The binder covers a surface of the pyridoxamine 5'-phosphate oxidase N-terminal domain-containing protein that is made of helices, nearby strands and loops. One target helix offers methionine, proline, alanine and phenylalanine for nonpolar packing, while much of the remaining site is charged, with both arginines and acidic residues.

The target sequence is: MSEAVTTPAVSWGALMEAEPQIAAFGHERLDGRLAYLATIASSGWPRIHPVTTIIAEQRCCVFADAESAKVSHLARSPQCSLHSSLPDSSGSSGEFRIRARVEQLSDLKVRERIEAECNFRPSSKSLLYELLIVEAVMTRYRHGDPHHSRWRPV

The starting design, an 84-residue minibinder that meets this surface with two helices, is: NDDEDEEEEEAEELLEELEDLIEIFQEMFKRLQELIEELMEAKNKGGVDEEEEERLARRIKKRMKFMAILLKFIIKVIKKLAKQ

Structure prediction before any mutation:
């Protein structure tokens, strides 16, 4: 059995419950903001896609155009990584990233509730994915040095 | 004496955690103020987009609920520090 199938992956809500500090830091850098999603292309090479992240219904979510490359990549390999954008030019405000496994959310009522929390307007043709967290990393800078806080749902 | 060293290390870690939590709370509060300003601006334009006002109100409410959760955690850390 491959490691990817057995690796625990949990909701954003589980992260919030276990490590509210890490979840709050990530929320401020991801919710309603540009982030970079890394997927595995059919070639085996990584691809990076700008996405807008929404944290709603205790889930970390992204919308993806059904015809986009990232959808075909995720259908083949649901493993991904998501990295926050830098909120300022200095970089000193910190970084947030997760390793995740995606699940498509198809329930229209769940989608409606998630869309109600968006500060943007997702396309009706988009697919909605939840990113289930395998690992979360908060990077803060103290006196110019990076300090990493990691969490895994083991 | 080894017990004292462990208690000192734990207190230092709790202080760092508290500093982090306070900074994060301050970030959330600043963004809350910005959202409130956006809502007031939307209302001052005569309610041209009622859907946008409702979105802003929901976002403000969501943020306030999260800040309340974070504040409870900050209080827990302060109580642990007080026992050091």
């Amino acid at each position: 059995m491959s490691e990817a199938v057995t690796t625990p992956a949990v909701s954003w809500g589980a992260l919030m419950e276990a490590e509210p500090q890490i979840a709050a830091f990530g929320h401020e850098r991801l919710d309603g903001r540009l982030a970079y999603l890394a997927t595995i292309a059919s070639s085996g090479w990584p691809r990076i896609h700008p996405v807008t992240t929404i944290i709603a219904e205790q889930r970390c979510c992204v919308f993806a155009d059904a015809e986009s490359a990232k959808v075909s990549h995720l259908a083949r390999s649901p493993q991904c990584s998501l990295h926050s954008s830098l909120p300022d030019s200095s970089g000193s405000s910190g970084e947030f990233r997760i390793r995740a496994r995606v699940e498509q959310l198809s329930d229209l009522k769940v989608r409606e509730r998630i869309e109600a929390e968006c500060n943007f307007r997702p396309s009706s043709k988009s697919l909605l994915y939840e990113l289930l967290i395998v690992e979360a990393v908060m990077t803060r800078y103290r006196h110019g040095d990076p300090h990493h806080s990691r969490w895994r749902p083991v | 004496n080894d017990d004292e060293d462990e208690e000192e290390e734990e207190a230092e870690e709790l202080l760092e955690e508290l500093e982090d939590l306070i900074e994060i709370f301050q970030e959330m509060f600043k963004r809350l103020q910005e959202l409130i300003e956006e809502l007031m601006e939307a209302k001052n334009k005569g309610g041209v987009d009622e859907e946008e006002e409702e979105r802003l109100a929901r976002r403000i409410k969501k943020r306030m609920k999260f800040m309340a959760i974070l504040l409870k955690f900050i209080i827990k850390v302060i109580k642990k520090l007080a026992k050091q």

Each trial edits the best design so far, called the parent, and is compared with it. All structures and effects on binding described here come from computation rather than measurement.

Trial 1 makes E16->Q in the binder's first helix, where the glutamate lies against target R142 and forms a backbone hydrogen bond with it. The variant is predicted to engage the target about as strongly as the parent does, and the parent is kept. Glutamine still rests on R142 but lacks the hydrogen bond, which suggests that this bond contributes little.

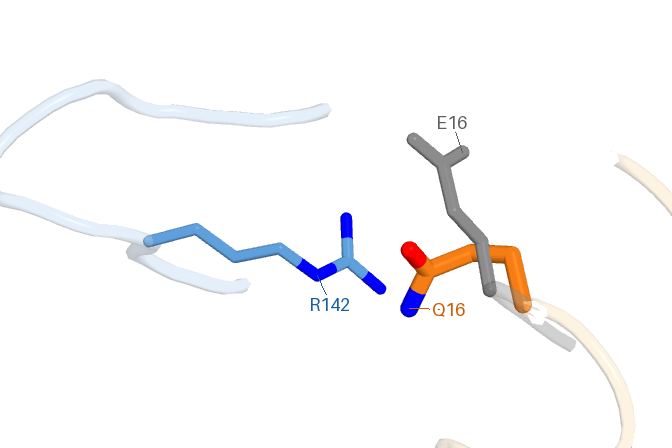
The E16->Q edit beside target R142, with the old side chain in gray, the new one in orange and the target's residues in blue. Dashes in these pictures mark polar contacts in a single prediction; the text follows the consensus of the predictions, so the two can differ.

In trial 2, M28->Q replaces a first-helix methionine that packs against target E28. With this edit, the modelled association seems to deteriorate, so the methionine stays. Glutamine hydrogen-bonds to target E28 and some packing appears elsewhere, but binder E27 loses its salt bridge to target R29. A polar contact may be a poor substitute for nonpolar packing here, since an amide must shed water to make it.

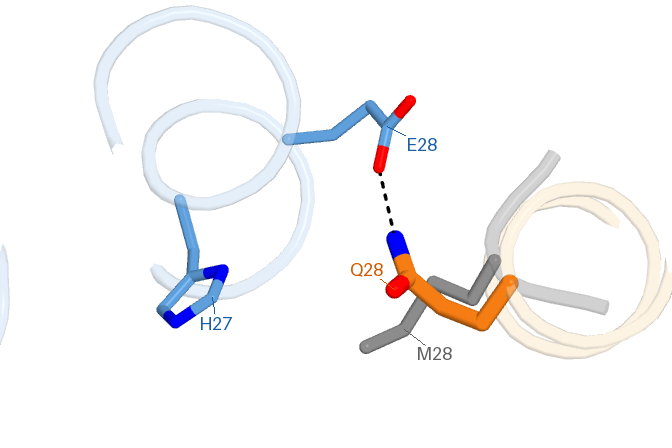
The M28->Q edit with target H27 and E28.

Trial 3 pairs I24->V with E27->R on the first helix. The isoleucine sits against target Q21, A24 and F25, and the glutamate forms a salt bridge with target R29. Built from the parent, this variant is predicted to be the weaker binder and is set aside. The shorter valine no longer reaches Q21, while the arginine leans on target E28 and brings positive charge close to R29. Either lost packing or repulsion could be responsible.

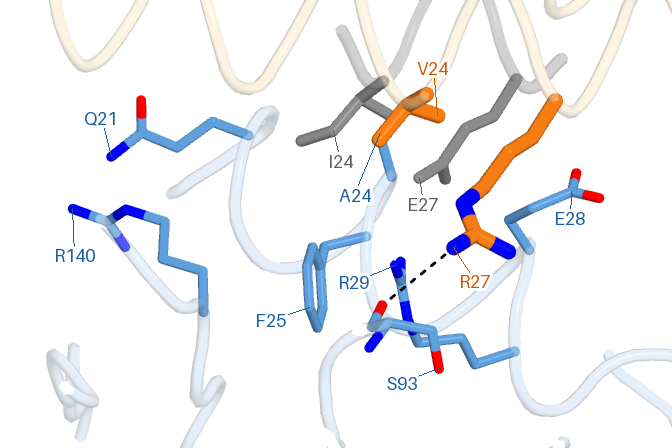
The I24->V and E27->R edits among target Q21, A24, F25, E28 and R29.

Trial 4, E19->D, shortens a first-helix residue that has no persistent contact with the target. The variant is computed to engage the target about as strongly as the parent, which is retained. Aspartate also finds no lasting partner, as is reasonable for a charge-preserving edit outside the contact surface.

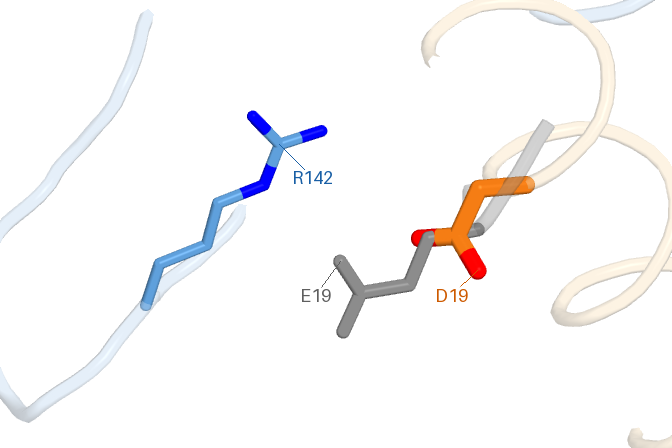
The E19->D edit, shown with target R142.

Trial 5 makes I24->W, enlarging the binder residue that meets target Q21, A24 and F25. The predicted association seems to deteriorate sharply, and the edit is dropped. The variant cannot be placed reliably on the target. Tryptophan is probably too bulky for a position lying so close against the target helix.

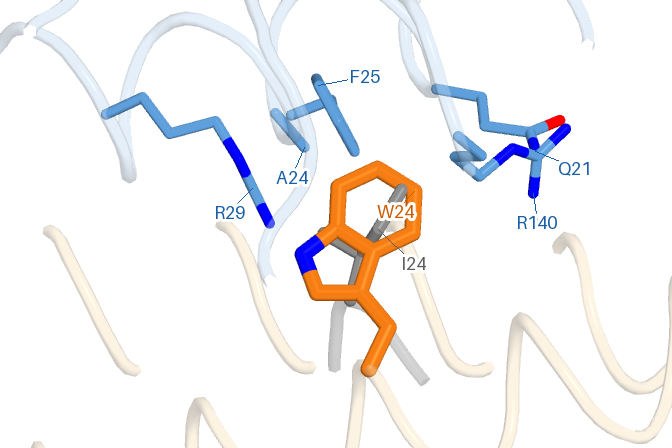
The I24->W edit facing target Q21, A24 and F25.

Trial 6 combines E27->Y, at the binder's salt bridge to target R29, with F73->M, at a second-helix ring resting on target P20. This variant is expected to be a far weaker binder than the parent and is discarded. No dependable bound arrangement emerges. Losing the charge pair or the packing of a ring on proline could each matter, but the trial does not separate them.

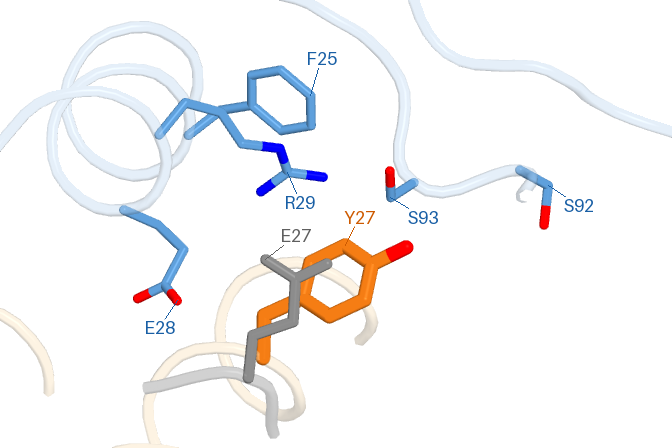
The E27->Y edit near target F25, E28 and R29.

In trial 7, F66->D puts an acid in place of a second-helix phenylalanine that touches target M16, A23, A24 and H27. The variant is predicted to engage the target more strongly than the parent does, and it becomes the new parent. Aspartate keeps only the M16 contact. Elsewhere, binder M28 gains packing with target A24 and binder R55 with target E117 and N119, while binder K62 loses its hydrogen bond to the backbone of target I55. Removing a large ring may let the surrounding residues settle more favorably.

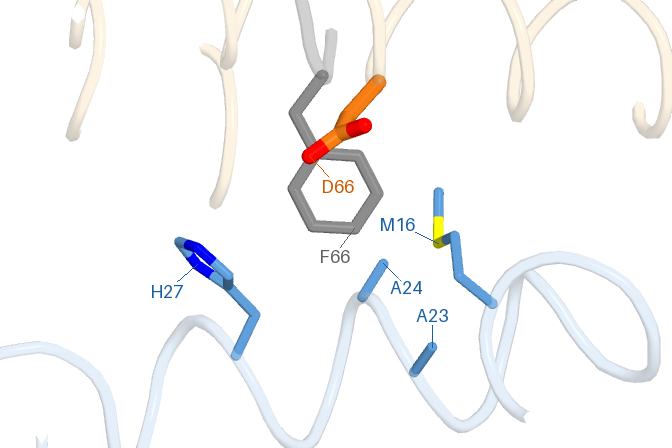
The F66->D edit with target M16, A23, A24 and H27.

Trial 8 introduces R63->Y at a second-helix arginine that forms a salt bridge with target E28. With tyrosine here, the computed association seems to deteriorate greatly, and the arginine is kept. The model finds no convincing placement for the variant. A neutral ring cannot replace the charge pair, which probably helps to position this helix.

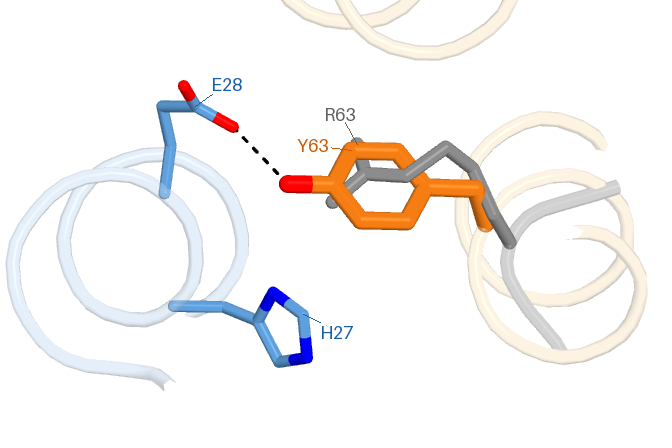
The R63->Y edit beside target H27 and E28.

Trial 9, E23->Q, neutralizes a first-helix glutamate that both packs and forms a salt bridge with target R140. The variant is predicted to be neither appreciably stronger nor weaker, so the parent stands. Glutamine preserves the packing and hydrogen-bonds to R140, apparently an adequate exchange for the charged interaction.

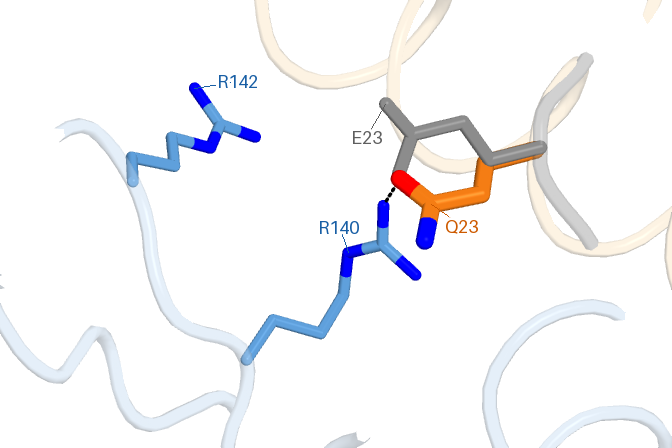
The E23->Q edit with target R140 and R142.

Trial 10 makes M28->E at the binder methionine that now contacts both A24 and E28 of the target. The variant is modelled as engaging the target far less strongly than the parent and is not kept. Its bound position is uncertain. A carboxylate would plausibly repel target E28 and pack poorly against alanine. Together with the glutamine result, this points to a preference for a nonpolar side chain.

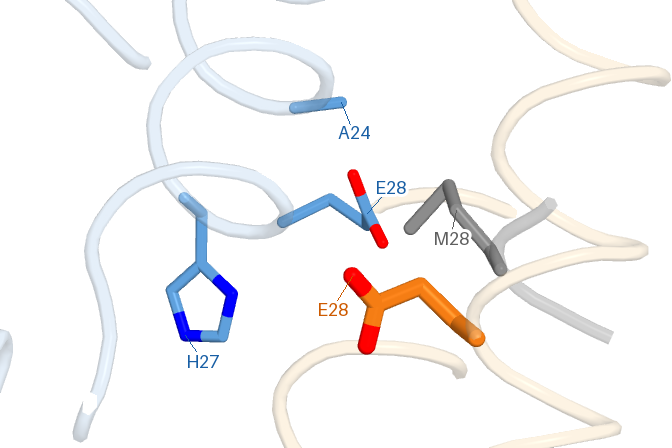
The M28->E edit near target A24, H27 and E28.

In trial 11, I69->F replaces a second-helix isoleucine lying against target M16 and P20. The predicted association seems to improve, and the edit is carried forward. The binder shifts, leaving the phenylalanine on M16 alone. Binder E17, L21 and R59 gain packing with target Q21, P20 and N119, respectively, although binder E23 loses its salt bridge to target R140 and some other packing disappears. Aromatic rings pack well against methionine, but the benefit could equally come from the repositioning.

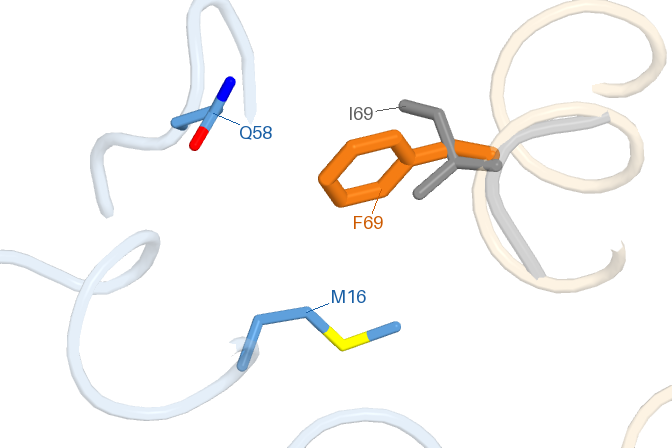
The I69->F edit with target M16 and Q58, the old binder superimposed on the new pose.

Trial 12 joins D20->Q on the first helix with E51->D on the second. The old aspartate packs and pairs with target R140, and the old glutamate forms a salt bridge with target R121. Built from the parent, the variant is predicted to be the stronger binder and takes its place. Binder Q20 lies against target Q21, while binder D51 has no stable partner. Both salt bridges are gone, so the contacts do not readily explain the gain, and neither edit can be credited alone.

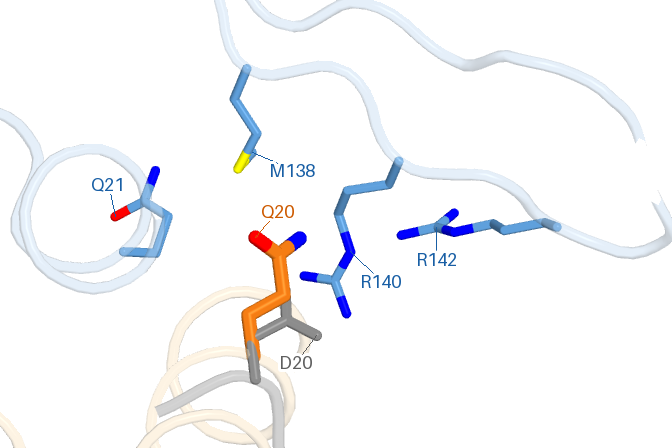
The D20->Q edit among target Q21, M138, R140 and R142.

Trial 13 makes R58->Y and F73->M on the second helix. The arginine only grazes target A116 and C118, whereas the phenylalanine now covers target M16, E17 and P20. The variant is computed to engage the target far less strongly than the parent and is rejected. It yields no trustworthy complex. Since trial 6 shares F73->M, loss of that ring is a plausible cause, though a second edit accompanies it each time.

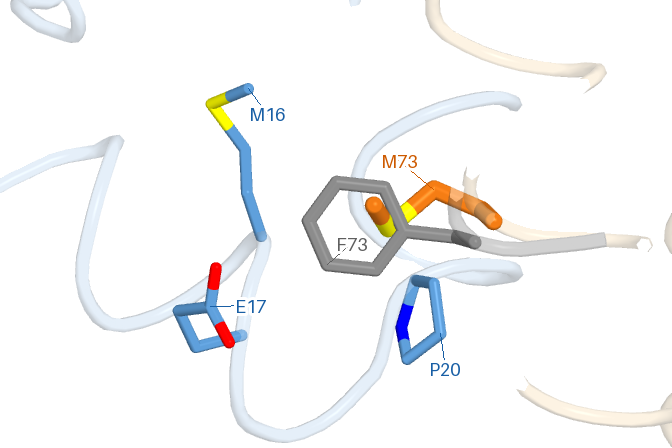
The F73->M edit against target M16, E17 and P20.

Trial 14 combines E17->D, at a first-helix residue touching target Q21, with F73->Q, at the ring over target M16, E17 and P20. With these edits, the modelled association seems to deteriorate severely, and neither is kept. The aspartate hydrogen-bonds to Q21, and the glutamine retains only P20. Binder R58 and K62 gain polar contacts, but K62 leaves target I54. Reduced nonpolar coverage at binder position 73 may explain the decline, although the aspartate could contribute.

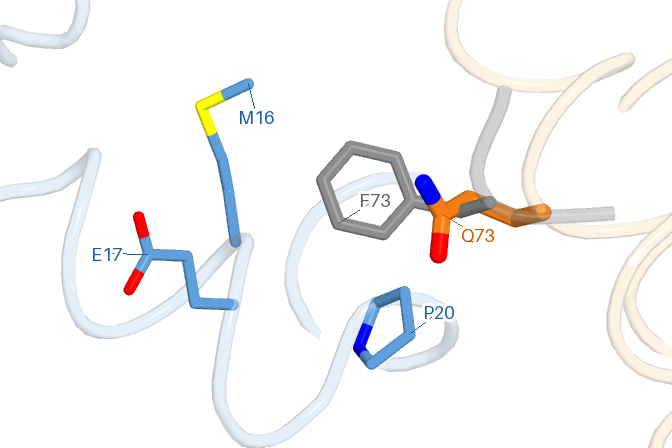
The F73->Q edit with target M16, E17 and P20.

In trial 15, E17->F and E27->Y replace two binder glutamates, the first resting on target Q21 and the second paired with target R29. The variant is expected to be much the weaker binder, leaving the parent unchanged. No reliable docking is found. Every variant that replaces binder E27 fares worse, consistent with a useful salt bridge, but none changes that residue alone.

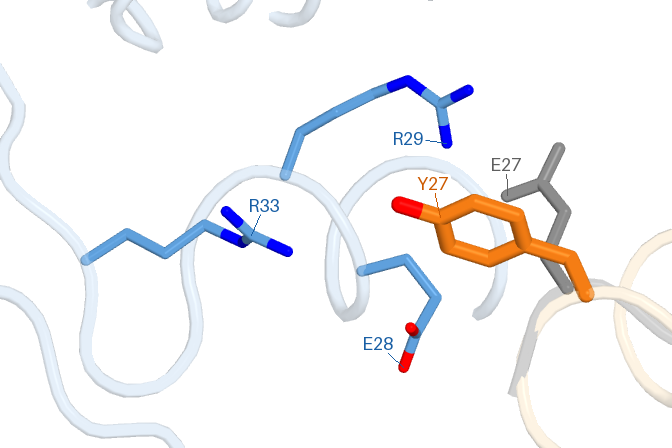
The E27->Y edit near target E28, R29 and R33, the variant superimposed on the earlier design's pose.

Trial 16 makes E16->V, where the binder just brushes target R142, and E23->F, where the current parent again has a salt bridge to target R140. The variant is predicted to engage the target far less strongly than the parent and is dropped. Valine makes no sustained contact, and phenylalanine scarcely reaches R140. Given that glutamine is tolerated at each position in earlier parents, these target arginines may need polar partners more than strictly acidic ones.

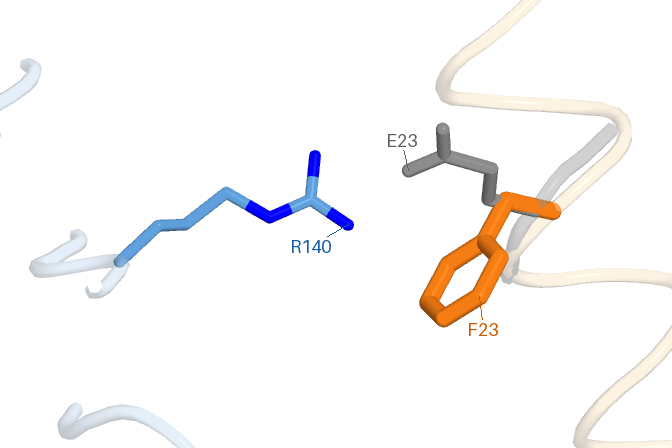
The E23->F edit beside target R140.

Trial 17 couples E17->Q on the first helix with R59->Y on the second, at residues that lie against target Q21 and N119, respectively. The predicted association seems to improve, and both edits are adopted. Each new residue keeps that packing, while glutamine adds a hydrogen bond to Q21 and tyrosine hydrogen-bonds to the side chain and backbone of target D31. Binder R31 gains contacts with target D31 and R33, and binder R55 with target F120. Binder K62 loses its packing with target I54, and binder K76 its salt bridge to target E17. The added hydrogen bonds probably help, though each edit's share is unknown.

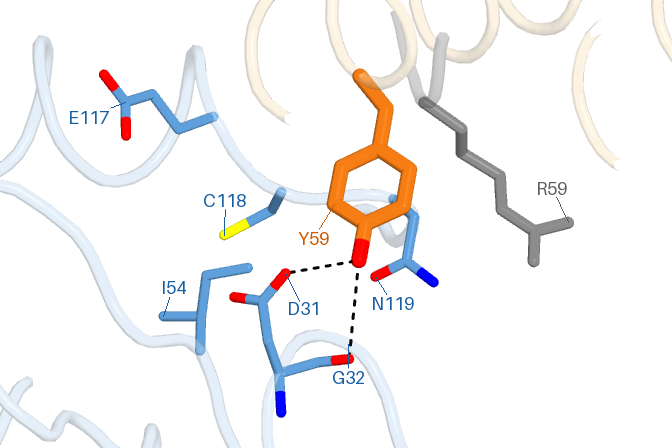
The R59->Y edit among target D31, G32, E117, C118 and N119.

The best design overall carries E17->Q, D20->Q, E51->D, R59->Y, F66->D and I69->F. It is predicted to bind far better than the starting design, and its interface is modelled with confidence.

Its sequence is: NDDEDEEEEEAEELLEQLEQLIEIFQEMFKRLQELIEELMEAKNKGGVDEDEEERLARYIKKRMKDMAFLLKFIIKVIKKLAKQ

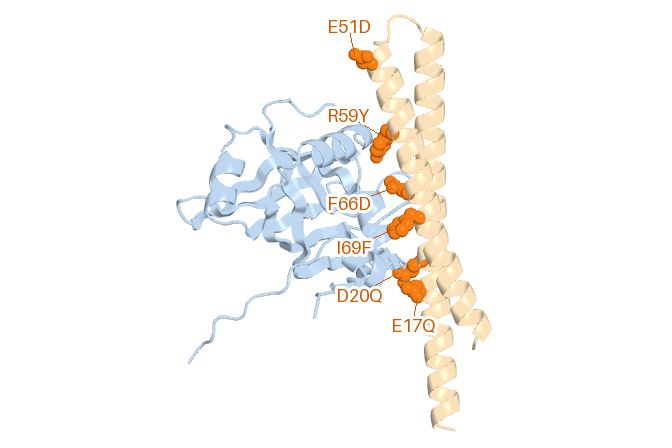
The whole final complex, with the target in pale blue, the binder in pale orange and the side chains that differ from the start as orange spheres.

Against this target, the predictions favor well-fitted nonpolar packing bordered by polar partners. On the binder's first helix, I24 lies against target A24 and F25, and M28 against target E28; medium-sized hydrophobic side chains suit both positions. On the second, F69 meets target M16 and F73 covers target M16, E17 and P20, although the case for F73 rests on paired edits. Binder position 66 does better with aspartate than with phenylalanine, and in the final model it hydrogen-bonds to target H27.

Around this packing, the predictions favor a positive residue at binder position 63, facing target E28 and D31, with binder K62 and K65 also pairing with target acids. Less directly, they favor an acid at binder position 27 for target R29, and acids or amides at positions 16 and 23 for target R142 and R140. Binder glutamines at 17 and 20 beside target Q21, and tyrosine at 59 beside target D31 and N119, all belong to favorable pairs of edits. The changes to avoid in the binder are a very bulky residue at 24, a polar or acidic one at 28, loss of the arginine at 63 and, more tentatively, removal of the ring at 73 or hydrophobic replacement of the residues facing the target's arginines.